The target was a type II toxin-antitoxin system RelE/ParE family toxin from Limosilactobacillus fermentum.

Target sequence: MEIILEKTTKPFFKKHAGSQALAKERIGAILEREQATGLTKVKLALRQPVAGRPCFELRCNLAKLGSVRVAFILDGQVARIWFISTSLQKATFTSEVSRVLREVSK

Starting antibody Fv, numbered sequentially along each chain: VH: QVQLVQSGAEVKKPGSSVKVSCKASGYTFTTYFTSWVRQAPGQGLEYLGYILPKIDFTNYNDKFKGRVTITADKSTSTAYMELSSLRSEDTAVYYCARSRFLFLSNVFGVWGQGTMVTVSS VL: DVVMTQSPLSLPVTLGQPASISCRSSQSLQHSEENKFLYWFQQRPGQSPRRLIYKASNLDSGVPDRFSGSGSGTDFTLKISRVEAEDVGVYYCMQALRSPETFGQGTKLEIK

This is the structural model for those sequences.
């Protein structure tokens, strides 16, 4: 699984320098397991399409950073990461992703 | 064996709607994308949209301006495509095809037999 | 939309001779060497399309090895090393990188 960090993730990685490689590794491992089990751990981040694809969310443990939420789309074996946040509440995360989506899609 | 079986041919008047079914068997229907593609007589292939039934997610080709609706019945493993406000240029063979979530090797790998929809005034 | 352009649109071939079909996209279909979002389909007369090649160069199960695919970026090729009578039909390329998925115009292969 190839992981692409979109430009929209830059603020997160600027704030948490050095976590890109760990994020790619951990997200990749989760998605490889989902590949084997057929979507059991992924849910929609929001109802609207992103670039014509479902926008999923997952939770990922980034070691010292703790749990993060990740919004992504899948283009075959490529996962494009649109947003990462330490937000604990789903509603907060969904609002953040929607704001990012509005800024990019228009 | 993996199979997509579509409903029979239809003849429709302009301005009406058509709903074509696609029954899946031999695989876990809810975790695959079911896509719809059409082909006008003597013409090429045109993508309409898809559904991922596990999460009830759909996406449509904007060309159809909201005339297309794709649904699924998980209990019968059947996808449906409804096209409204039919025009003569909607005369085509309509195909369903499947893709597997997360697998590029499974993009449009299995096709239904096609359903001829004729729109005549 | 990503525009897919096939050449030629009509391809008469002598039985047993090679055939080559070109497909060009308006945008790169490649994220990496391994991830090329280009697919080839065959539609025999009166039949549904059948996938021949996925990810630009990978042959589907049950497809004869006289078929091969190659290319990268925006330029892709389907080759048949020795055309047989059963190869008659229309060949389509398709991109699956960007929604909506789009097809080339088709190449009609005929035996002379």
């Amino acid at each position: 699984m190839e992981i692409i960090l979109e430009k929209t993730t830059k603020p997160f990685f600027k704030k948490h320098a050095g976590s890109q490689a760990l994020a790619k590794e951990r997200i990749g491992a989760i998605l490889e397991r989902e590949q084997a089990t057929g979507l059991t751990k992924v849910k929609l981040a929001l109802r609207q399409p992103v670039a014509g694809r479902p926008c999923f969310e997952l939770r990922c443990n980034l070691a010292k950073l703790g749990s993060v939420r990740v919004a992504f789309i899948l283009d075959g074996q490529v996962a494009r990461i649109w947003f990462i946040s330490t937000s604990l509440q789903k509603a907060t995360f969904t609002s953040e992703v929607s704001r990012v989506l509005r800024e990019v899609s228009k | 064996q993996v199979q997509l079986v579509q409903s029979g041919a239809e003849v429709k008047k302009p301005g009406s709607s058509v709903k074509v079914s696609c029954k899946a068997s031999g695989y876990t229907f809810t975790t695959y994308f079911t896509s719809w593609v059409r082909q006008a007589p003597g013409q090429g292939l045109e993508y309409l949209g898809y559904i991922l039934p596990k999460i009830d997610f759909t996406n449509y080709n904007d060309k159809f301006k909201g005339r297309v609706t794709i649904t699924a019945d998980k209990s019968t493993s059947t996808a449906y495509m409804e096209l409204s406000s039919l025009r003569s240029e909607d005369t085509a063979v309509y195909y369903c095809a499947r893709s597997r979530f997360l697998f590029l090797s499974n993009v449009f790998g299995v096709w239904g037999q096609g359903t001829m929809v004729t729109v005549s005034s | 939309d990503v525009v897919m352009t096939q050449s030629p649109l009509s391809l008469p071939v002598t039985l047993g001779q090679p055939a080559s079909i070109s497909c060009r996209s308006s945008q790169s279909l490649q994220h990496s060497e391994e991830n090329k979002f280009l697919y080839w389909f065959q539609q025999r007369p009166g039949q549904s399309p059948r996938r021949l090649i996925y990810k630009a160069s990978n042959l589907d199960s049950g497809v004869p090895d006289r078929f091969s695919g190659s290319g990268s970026g925006t330029d892709f090729t389907l080759k048949i090393s020795r055309v047989e009578a059963e190869d008659v039909g229309v060949y389509y390329c398709m991109q699956a990188l960007r929604s909506p998925e789009t097809f080339g115009q088709g190449t009609k292969l005929e035996i002379k």

All structures and effects described here came from computation, and none was measured in an experiment.

## Mutant 1: light-chain Glu101Asp

Light-chain Glu101Asp was predicted to weaken binding relative to the starting Fv, which remained the parent sequence. Glu101, in CDR-L3, had formed a salt bridge with target Arg53. Aspartate keeps the charge but is one methylene shorter and may have lacked the reach, although the mutant could not be modelled reliably.

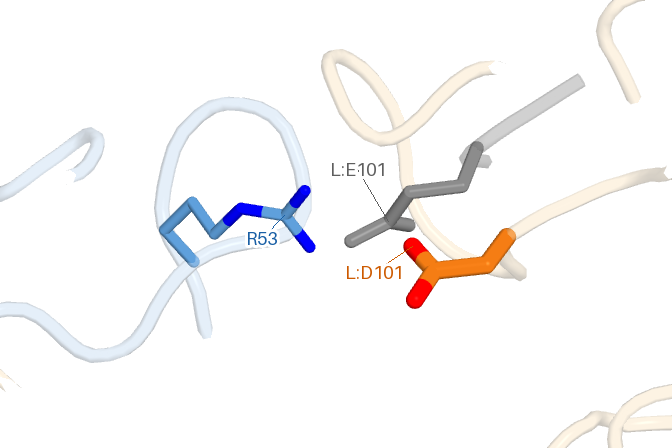
Light-chain Glu101Asp beside target Arg53, with the old side chain in gray, the new one in orange and the target in blue. In every panel, a dashed line is a polar contact in that particular model; the description keeps to bonds found in a majority of the models.

## Mutant 2: heavy-chain Phe103Trp, light-chain Ser99Thr

Heavy-chain Phe103Trp with light-chain Ser99Thr left predicted affinity about the same, and neither edit was kept. In CDR-H3, tryptophan lay against target Gln35 as phenylalanine had, so the larger ring found no new partner. In CDR-L3, threonine did not maintain the serine's contact with target Gly52.

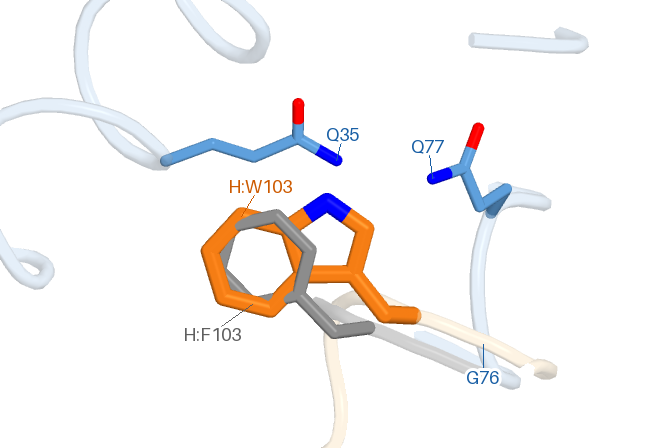
Heavy-chain Phe103Trp with target Gln35, Gly76 and Gln77.

## Mutant 3: heavy-chain Phe103Asp

Heavy-chain Phe103Asp was predicted to strengthen binding greatly, and this mutant became the parent sequence. The ring had rested on target Gln35, whereas aspartate only grazed Gln35 and Gln77.

The Fv shifted, bringing heavy-chain Phe33 onto target Leu74 and heavy-chain Arg100 onto target Gln35, which also gained a hydrogen bond with the heavy-chain Phe101 backbone. Losses included the hydrogen bond from heavy-chain Tyr50 to the target Gly52 backbone. Replacing the bulky ring with a small charged group probably let the neighboring CDR-H3 residues seat better.

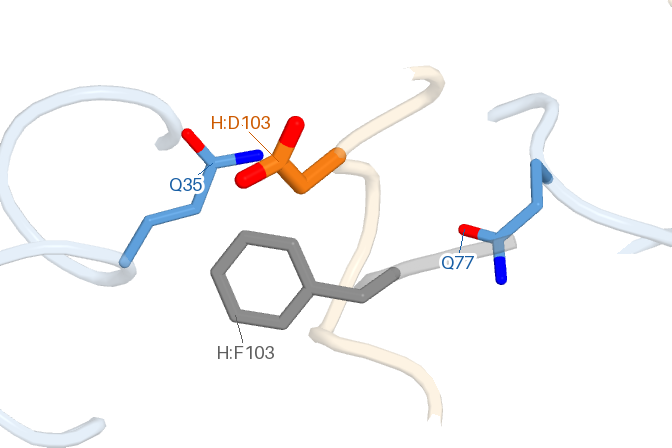
Heavy-chain Phe103Asp with target Gln35 and Gln77.

## Mutant 4: heavy-chain Phe33Ser

Predicted affinity decreased sharply with heavy-chain Phe33Ser, which was dropped. This CDR-H1 ring had covered target Leu74, a hydrophobic contact that a small polar serine is unlikely to replace. No dependable model of the mutant complex emerged to confirm this.

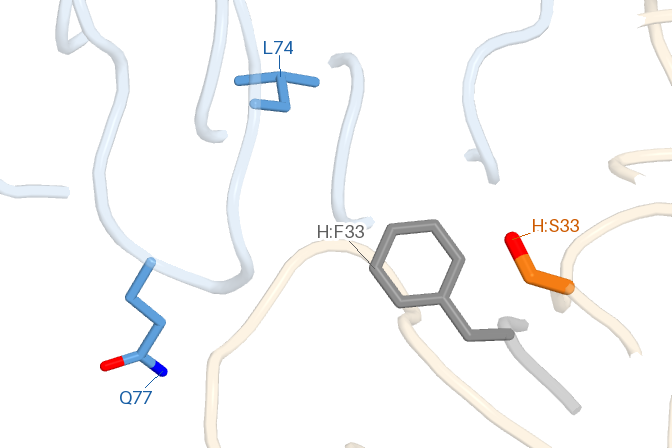
Heavy-chain Phe33Ser with target Leu74 and Gln77.

## Mutant 5: heavy-chain Phe101Met and Leu102Met

Combining heavy-chain Phe101Met and Leu102Met was computed to be unfavorable, so the parent sequence stood. In CDR-H3, Phe101 had contacted target Leu31, Leu39 and Phe72, while Leu102 had nestled among target Leu31, Leu74, Gln77, Val78 and Ala79. In a shifted pose, Met101 met target Phe56 and Leu74, and Met102 met target Gln35, Leu39 and Leu74. Flexible methionines may have filled this hydrophobic patch less well, though the two effects could not be separated.

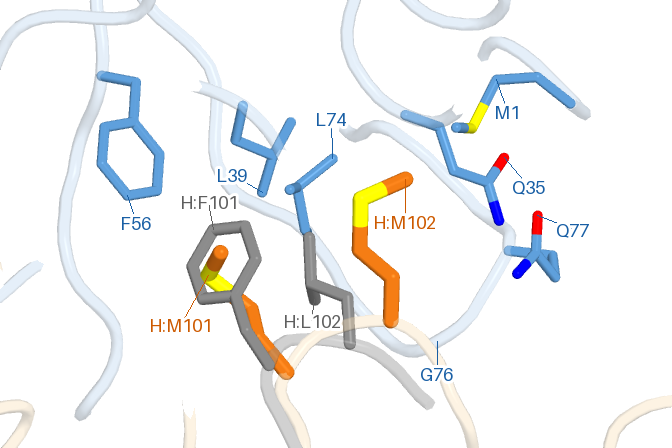
Heavy-chain Phe101Met and Leu102Met near target Gln35, Leu39, Phe56 and Leu74, with the old binder overlaid on the new pose.

## Mutant 6: light-chain Phe37Ser

The light-chain Phe37Ser mutant was predicted to bind more weakly and was set aside. The CDR-L1 ring had lain across target Glu2, Gln77 and Val78, but serine scarcely reached Gly76 and Gln77. The Fv also moved, separating heavy-chain Phe33 from target Leu74 and heavy-chain Phe101 from target Phe72. This suggested that the ring helped position both chains.

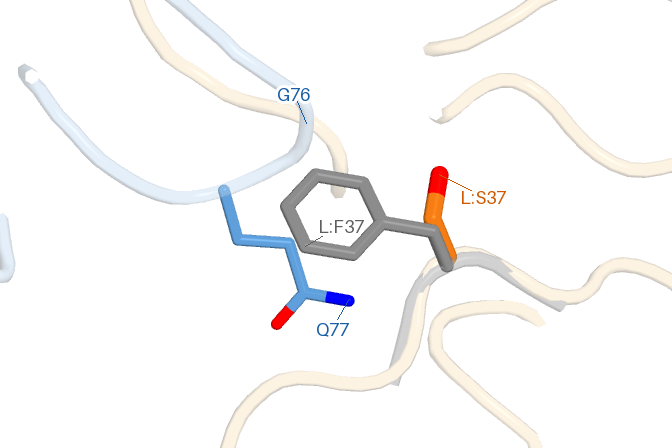
Light-chain Phe37Ser near target Gly76 and Gln77, with the old binder overlaid on the new pose.

## Mutant 7: heavy-chain Leu102Phe, light-chain Arg98Phe

Together, heavy-chain Leu102Phe and light-chain Arg98Phe were predicted to diminish binding greatly and were discarded. Heavy-chain Phe102 touched target Leu39 and Leu74 but lacked the leucine's contacts with Leu31, Val78 and Ala79. The CDR-L3 edit removed a salt bridge to target Asp75, along with possible repulsion from target Arg80, and supplied no lasting contact. Either edit could have contributed.

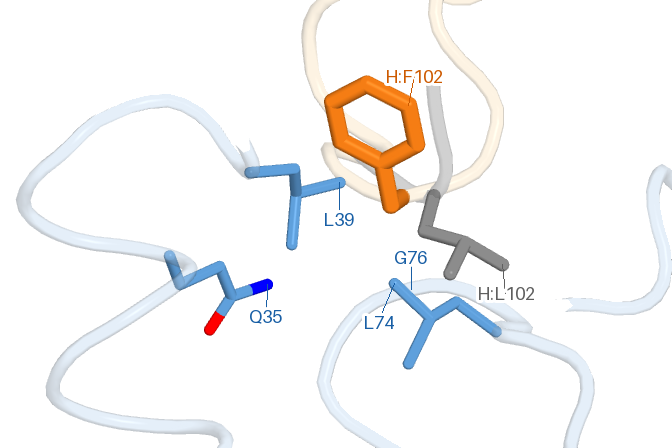
Heavy-chain Leu102Phe near target Gln35, Leu39 and Leu74, with the old binder overlaid on the new pose.

## Mutant 8: heavy-chain Ile55Val

Predicted affinity increased markedly with heavy-chain Ile55Val, which entered the parent sequence. At this CDR-H2 position, isoleucine had contacted target Phe56, while valine reached both Leu44 and Phe56. Light-chain Ser99 also came against target Arg53. The smaller branched side chain may have fitted more snugly, although these modest changes only partly explained so large an effect.

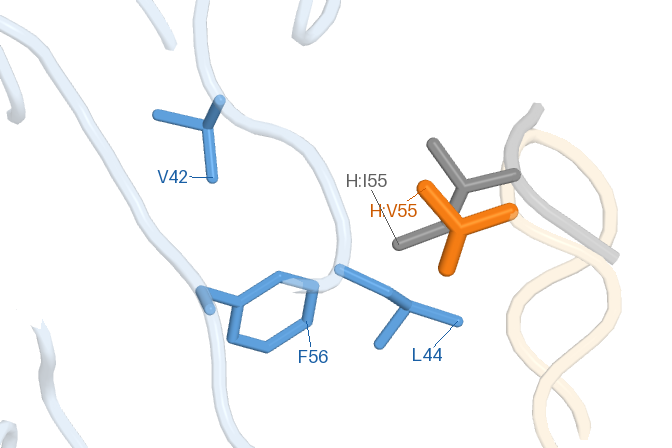
Heavy-chain Ile55Val with target Val42, Leu44 and Phe56.

## Mutant 9: heavy-chain Asp103Pro

Heavy-chain Asp103Pro was computed to be highly unfavorable and was not retained. Proline pressed against target Gln77, which aspartate had only brushed. However, neighboring heavy-chain Leu102 lost its backbone hydrogen bond to that residue and its packing with target Val78 and Ala79. Proline restricts the backbone and may have prevented the loop from seating the leucine.

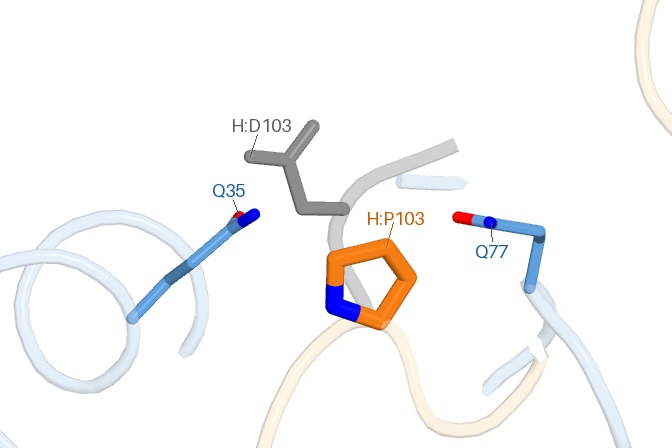
Heavy-chain Asp103Pro with target Gln35 and Gln77.

## Mutant 10: heavy-chain Leu102Val

Heavy-chain Leu102Val was predicted to weaken binding substantially, so leucine stayed. Valine kept the backbone hydrogen bond to target Gln77 and touched target Gln35, Leu39 and Leu74, but no longer reached Leu31, Val78 or Ala79. The pose shifted, and heavy-chain Phe33 left target Leu74. Valine is shorter and branches nearer the backbone, which probably suited this pocket poorly.

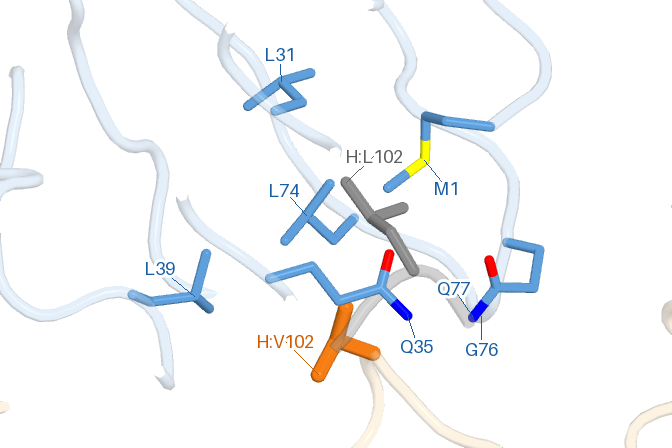
Heavy-chain Leu102Val with target Leu31, Gln35, Leu39, Leu74 and Gln77.

## Mutant 11: heavy-chain Lys54Phe

With heavy-chain Lys54Phe, the Fv was predicted to bind much more weakly, and the edit was dropped. The CDR-H2 lysine had leaned on target Leu39, and phenylalanine added target Thr40 to that contact. Yet the Fv moved, parting heavy-chain Thr31, Phe33 and Leu52 from target Gly38, Leu74 and Leu39, respectively. Accommodating the rigid ring apparently cost more than it gained locally.

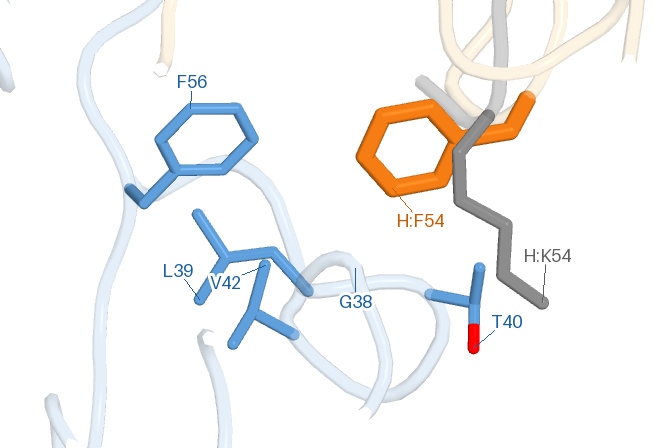
Heavy-chain Lys54Phe with target Gly38, Leu39 and Thr40.

## Mutant 12: heavy-chain Leu102Phe

On its own, heavy-chain Leu102Phe was predicted to diminish binding severely, leaving the parent sequence unchanged. The ring sat against target Gln35, Leu39 and Leu74 in a shifted pose, giving up Leu31, Val78, Ala79 and the backbone hydrogen bond to Gln77. Since both larger and smaller hydrophobic residues fared poorly, the pocket seemed to select for leucine's shape.

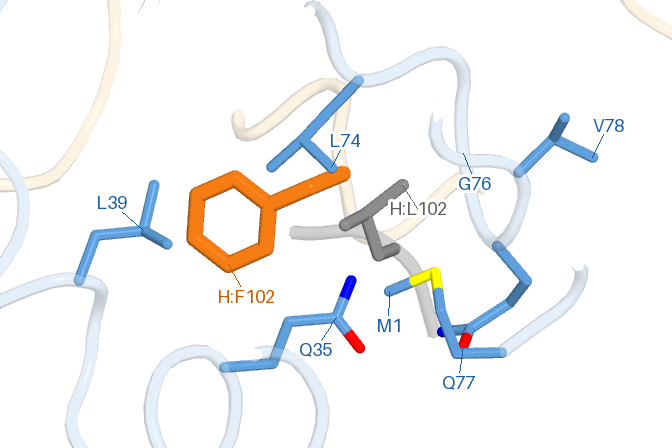
Heavy-chain Leu102Phe with target Gln35, Leu39, Leu74, Gln77 and Val78.

## Mutant 13: heavy-chain Val55Ile, light-chain Ala96Asp

Predicted affinity decreased steeply when heavy-chain Val55Ile was paired with light-chain Ala96Asp, and neither was kept. Isoleucine touched target Leu39 instead of Leu44 and Phe56. In CDR-L3, aspartate preserved the main-chain hydrogen bond with target Gln77 and added packing there. The result agreed with the earlier preference for valine over isoleucine, but a penalty from the new charge could not be excluded.

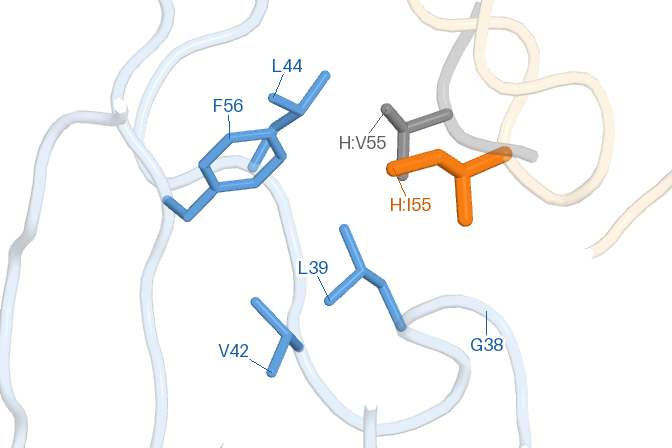
Heavy-chain Val55Ile with target Leu39, Leu44 and Phe56.

## Mutant 14: heavy-chain Thr31His

Heavy-chain Thr31His was computed to be roughly neutral and was not adopted. Both residues rested on target Gly38, so this CDR-H1 contact seemed undemanding about the side chain. Elsewhere, heavy-chain Leu102 gained target Met1, while heavy-chain Val55 lost target Phe56.

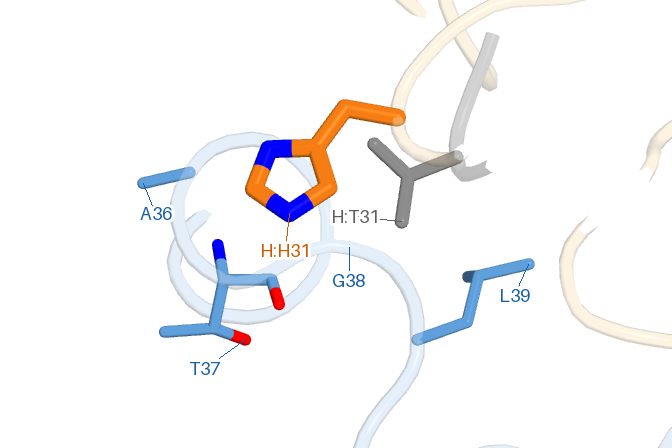
Heavy-chain Thr31His with target Ala36, Thr37, Gly38 and Leu39.

## Mutant 15: light-chain His31Lys

Light-chain His31Lys made little difference to predicted affinity, and histidine stayed. The CDR-L1 lysine preserved packing with target Glu2 and Ile4 but lost the hydrogen bond to target Arg80. A positive charge near target Glu2, or new CDR-H3 contacts with target Met1 and Gln77, may have compensated.

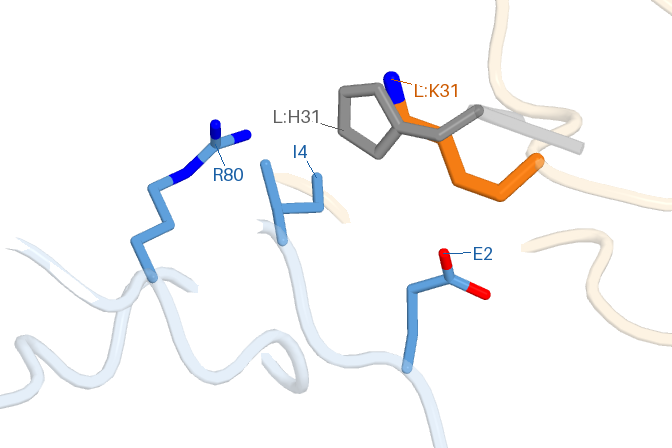
Light-chain His31Lys with target Glu2, Ile4 and Arg80.

## Mutant 16: heavy-chain Phe57Ala, light-chain Leu97Phe

Heavy-chain Phe57Ala with light-chain Leu97Phe was predicted to boost binding, and both joined the parent sequence. The CDR-H2 ring had spanned target Leu44, Pro49, Arg53 and Pro54, whereas alanine sat against Pro54 and Phe56. Nearby, heavy-chain Val55 gained target Lys43, and heavy-chain Asn59 traded its hydrogen bond to target Gly52 for contact with Pro54.

In CDR-L3, phenylalanine settled onto target Val78, which leucine had hardly reached. A closer CDR-H2 fit and added hydrophobic packing were both plausible causes, but neither edit was tested alone.

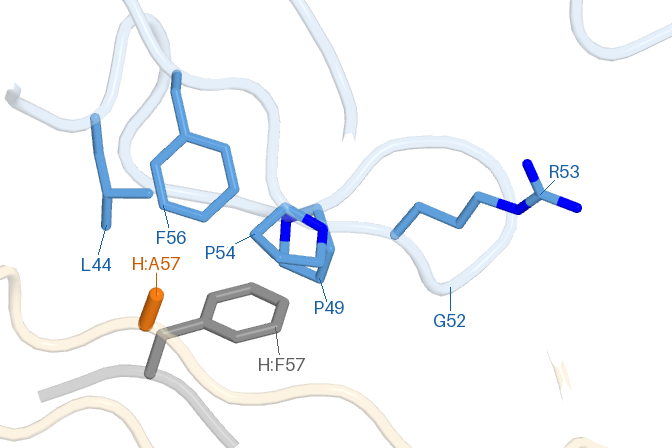
Heavy-chain Phe57Ala with target Leu44, Pro49, Arg53, Pro54 and Phe56.

## Mutant 17: heavy-chain Asp56Ser

Predicted affinity held about level with heavy-chain Asp56Ser, which was not carried forward. Both CDR-H2 side chains merely skirted target Leu44, so the charge probably mattered little. A new hydrogen bond from heavy-chain Lys54 to the target Gly38 backbone brought no evident benefit.

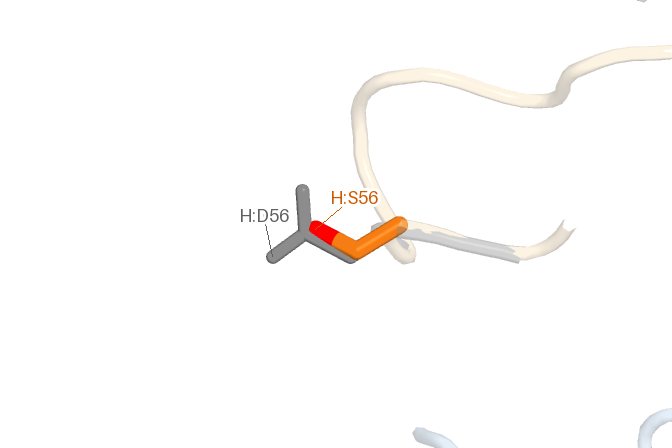
Heavy-chain Asp56Ser, with no target residue near enough to draw.

## Mutant 18: heavy-chain Val55Leu and Phe101Ile

The mutant with heavy-chain Val55Leu and Phe101Ile was predicted to bind about as tightly as the parent sequence, which was retained. Leucine kept target Lys43 and Phe56 but exchanged Leu39 and Leu44 for Val42. Isoleucine kept target Leu39, Leu74 and the backbone hydrogen bond to Gln35, while losing Leu31, Val42 and Phe72. Gains elsewhere, including heavy-chain Leu102 against target Val78, may have balanced these losses.

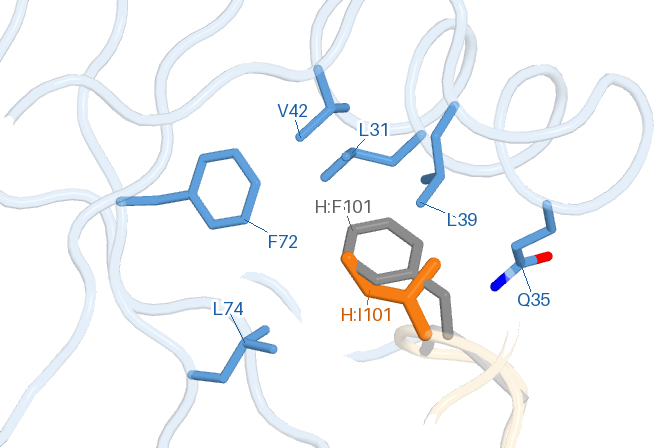
Heavy-chain Phe101Ile with target Leu31, Gln35, Leu39, Val42, Phe72 and Leu74.

## What the predictions favored

The best design overall was mutant 16, predicted to bind far more tightly than the start. It carried heavy-chain Ile55Val, Phe57Ala and Phe103Asp, plus light-chain Leu97Phe.

Final sequence: VH: QVQLVQSGAEVKKPGSSVKVSCKASGYTFTTYFTSWVRQAPGQGLEYLGYILPKVDATNYNDKFKGRVTITADKSTSTAYMELSSLRSEDTAVYYCARSRFLDLSNVFGVWGQGTMVTVSS VL: DVVMTQSPLSLPVTLGQPASISCRSSQSLQHSEENKFLYWFQQRPGQSPRRLIYKASNLDSGVPDRFSGSGSGTDFTLKISRVEAEDVGVYYCMQAFRSPETFGQGTKLEIK

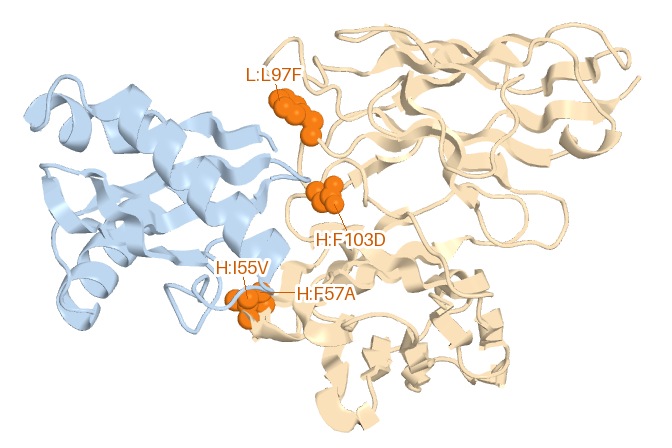
The final complex, with the target in pale blue, the binder in pale orange and side chains that differ from the start as orange spheres.

The predictions favored a hydrophobic CDR-H3 tip against target Leu31, Leu39, Phe72, Leu74 and Ala79, with backbone hydrogen bonds to target Gln35. In the heavy chain, this meant leucine at 102 and phenylalanine at 101, although isoleucine at 101 was tolerated alongside Val55Leu. Aspartate was preferred at 103 despite making little contact. Heavy-chain Phe33 covered target Leu74, and heavy-chain Val55 fitted against target Leu44 and Phe56.

In the light chain, the favored design placed aromatic Phe37 and Phe97 on target Val78, the latter tested only with a small alanine at heavy-chain 57. Polar light-chain Ser32 and Asn35 hydrogen-bonded to target Glu2, and light-chain Arg98 paired with target Asp75, though their individual contributions were not isolated.

The predictions argued against serine in place of heavy-chain Phe33 or light-chain Phe37 and, in the starting pose, against shortening light-chain Glu101. Other heavy-chain choices to avoid were phenylalanine at 54, isoleucine at 55, valine or phenylalanine at 102, and proline or a large aromatic residue at 103.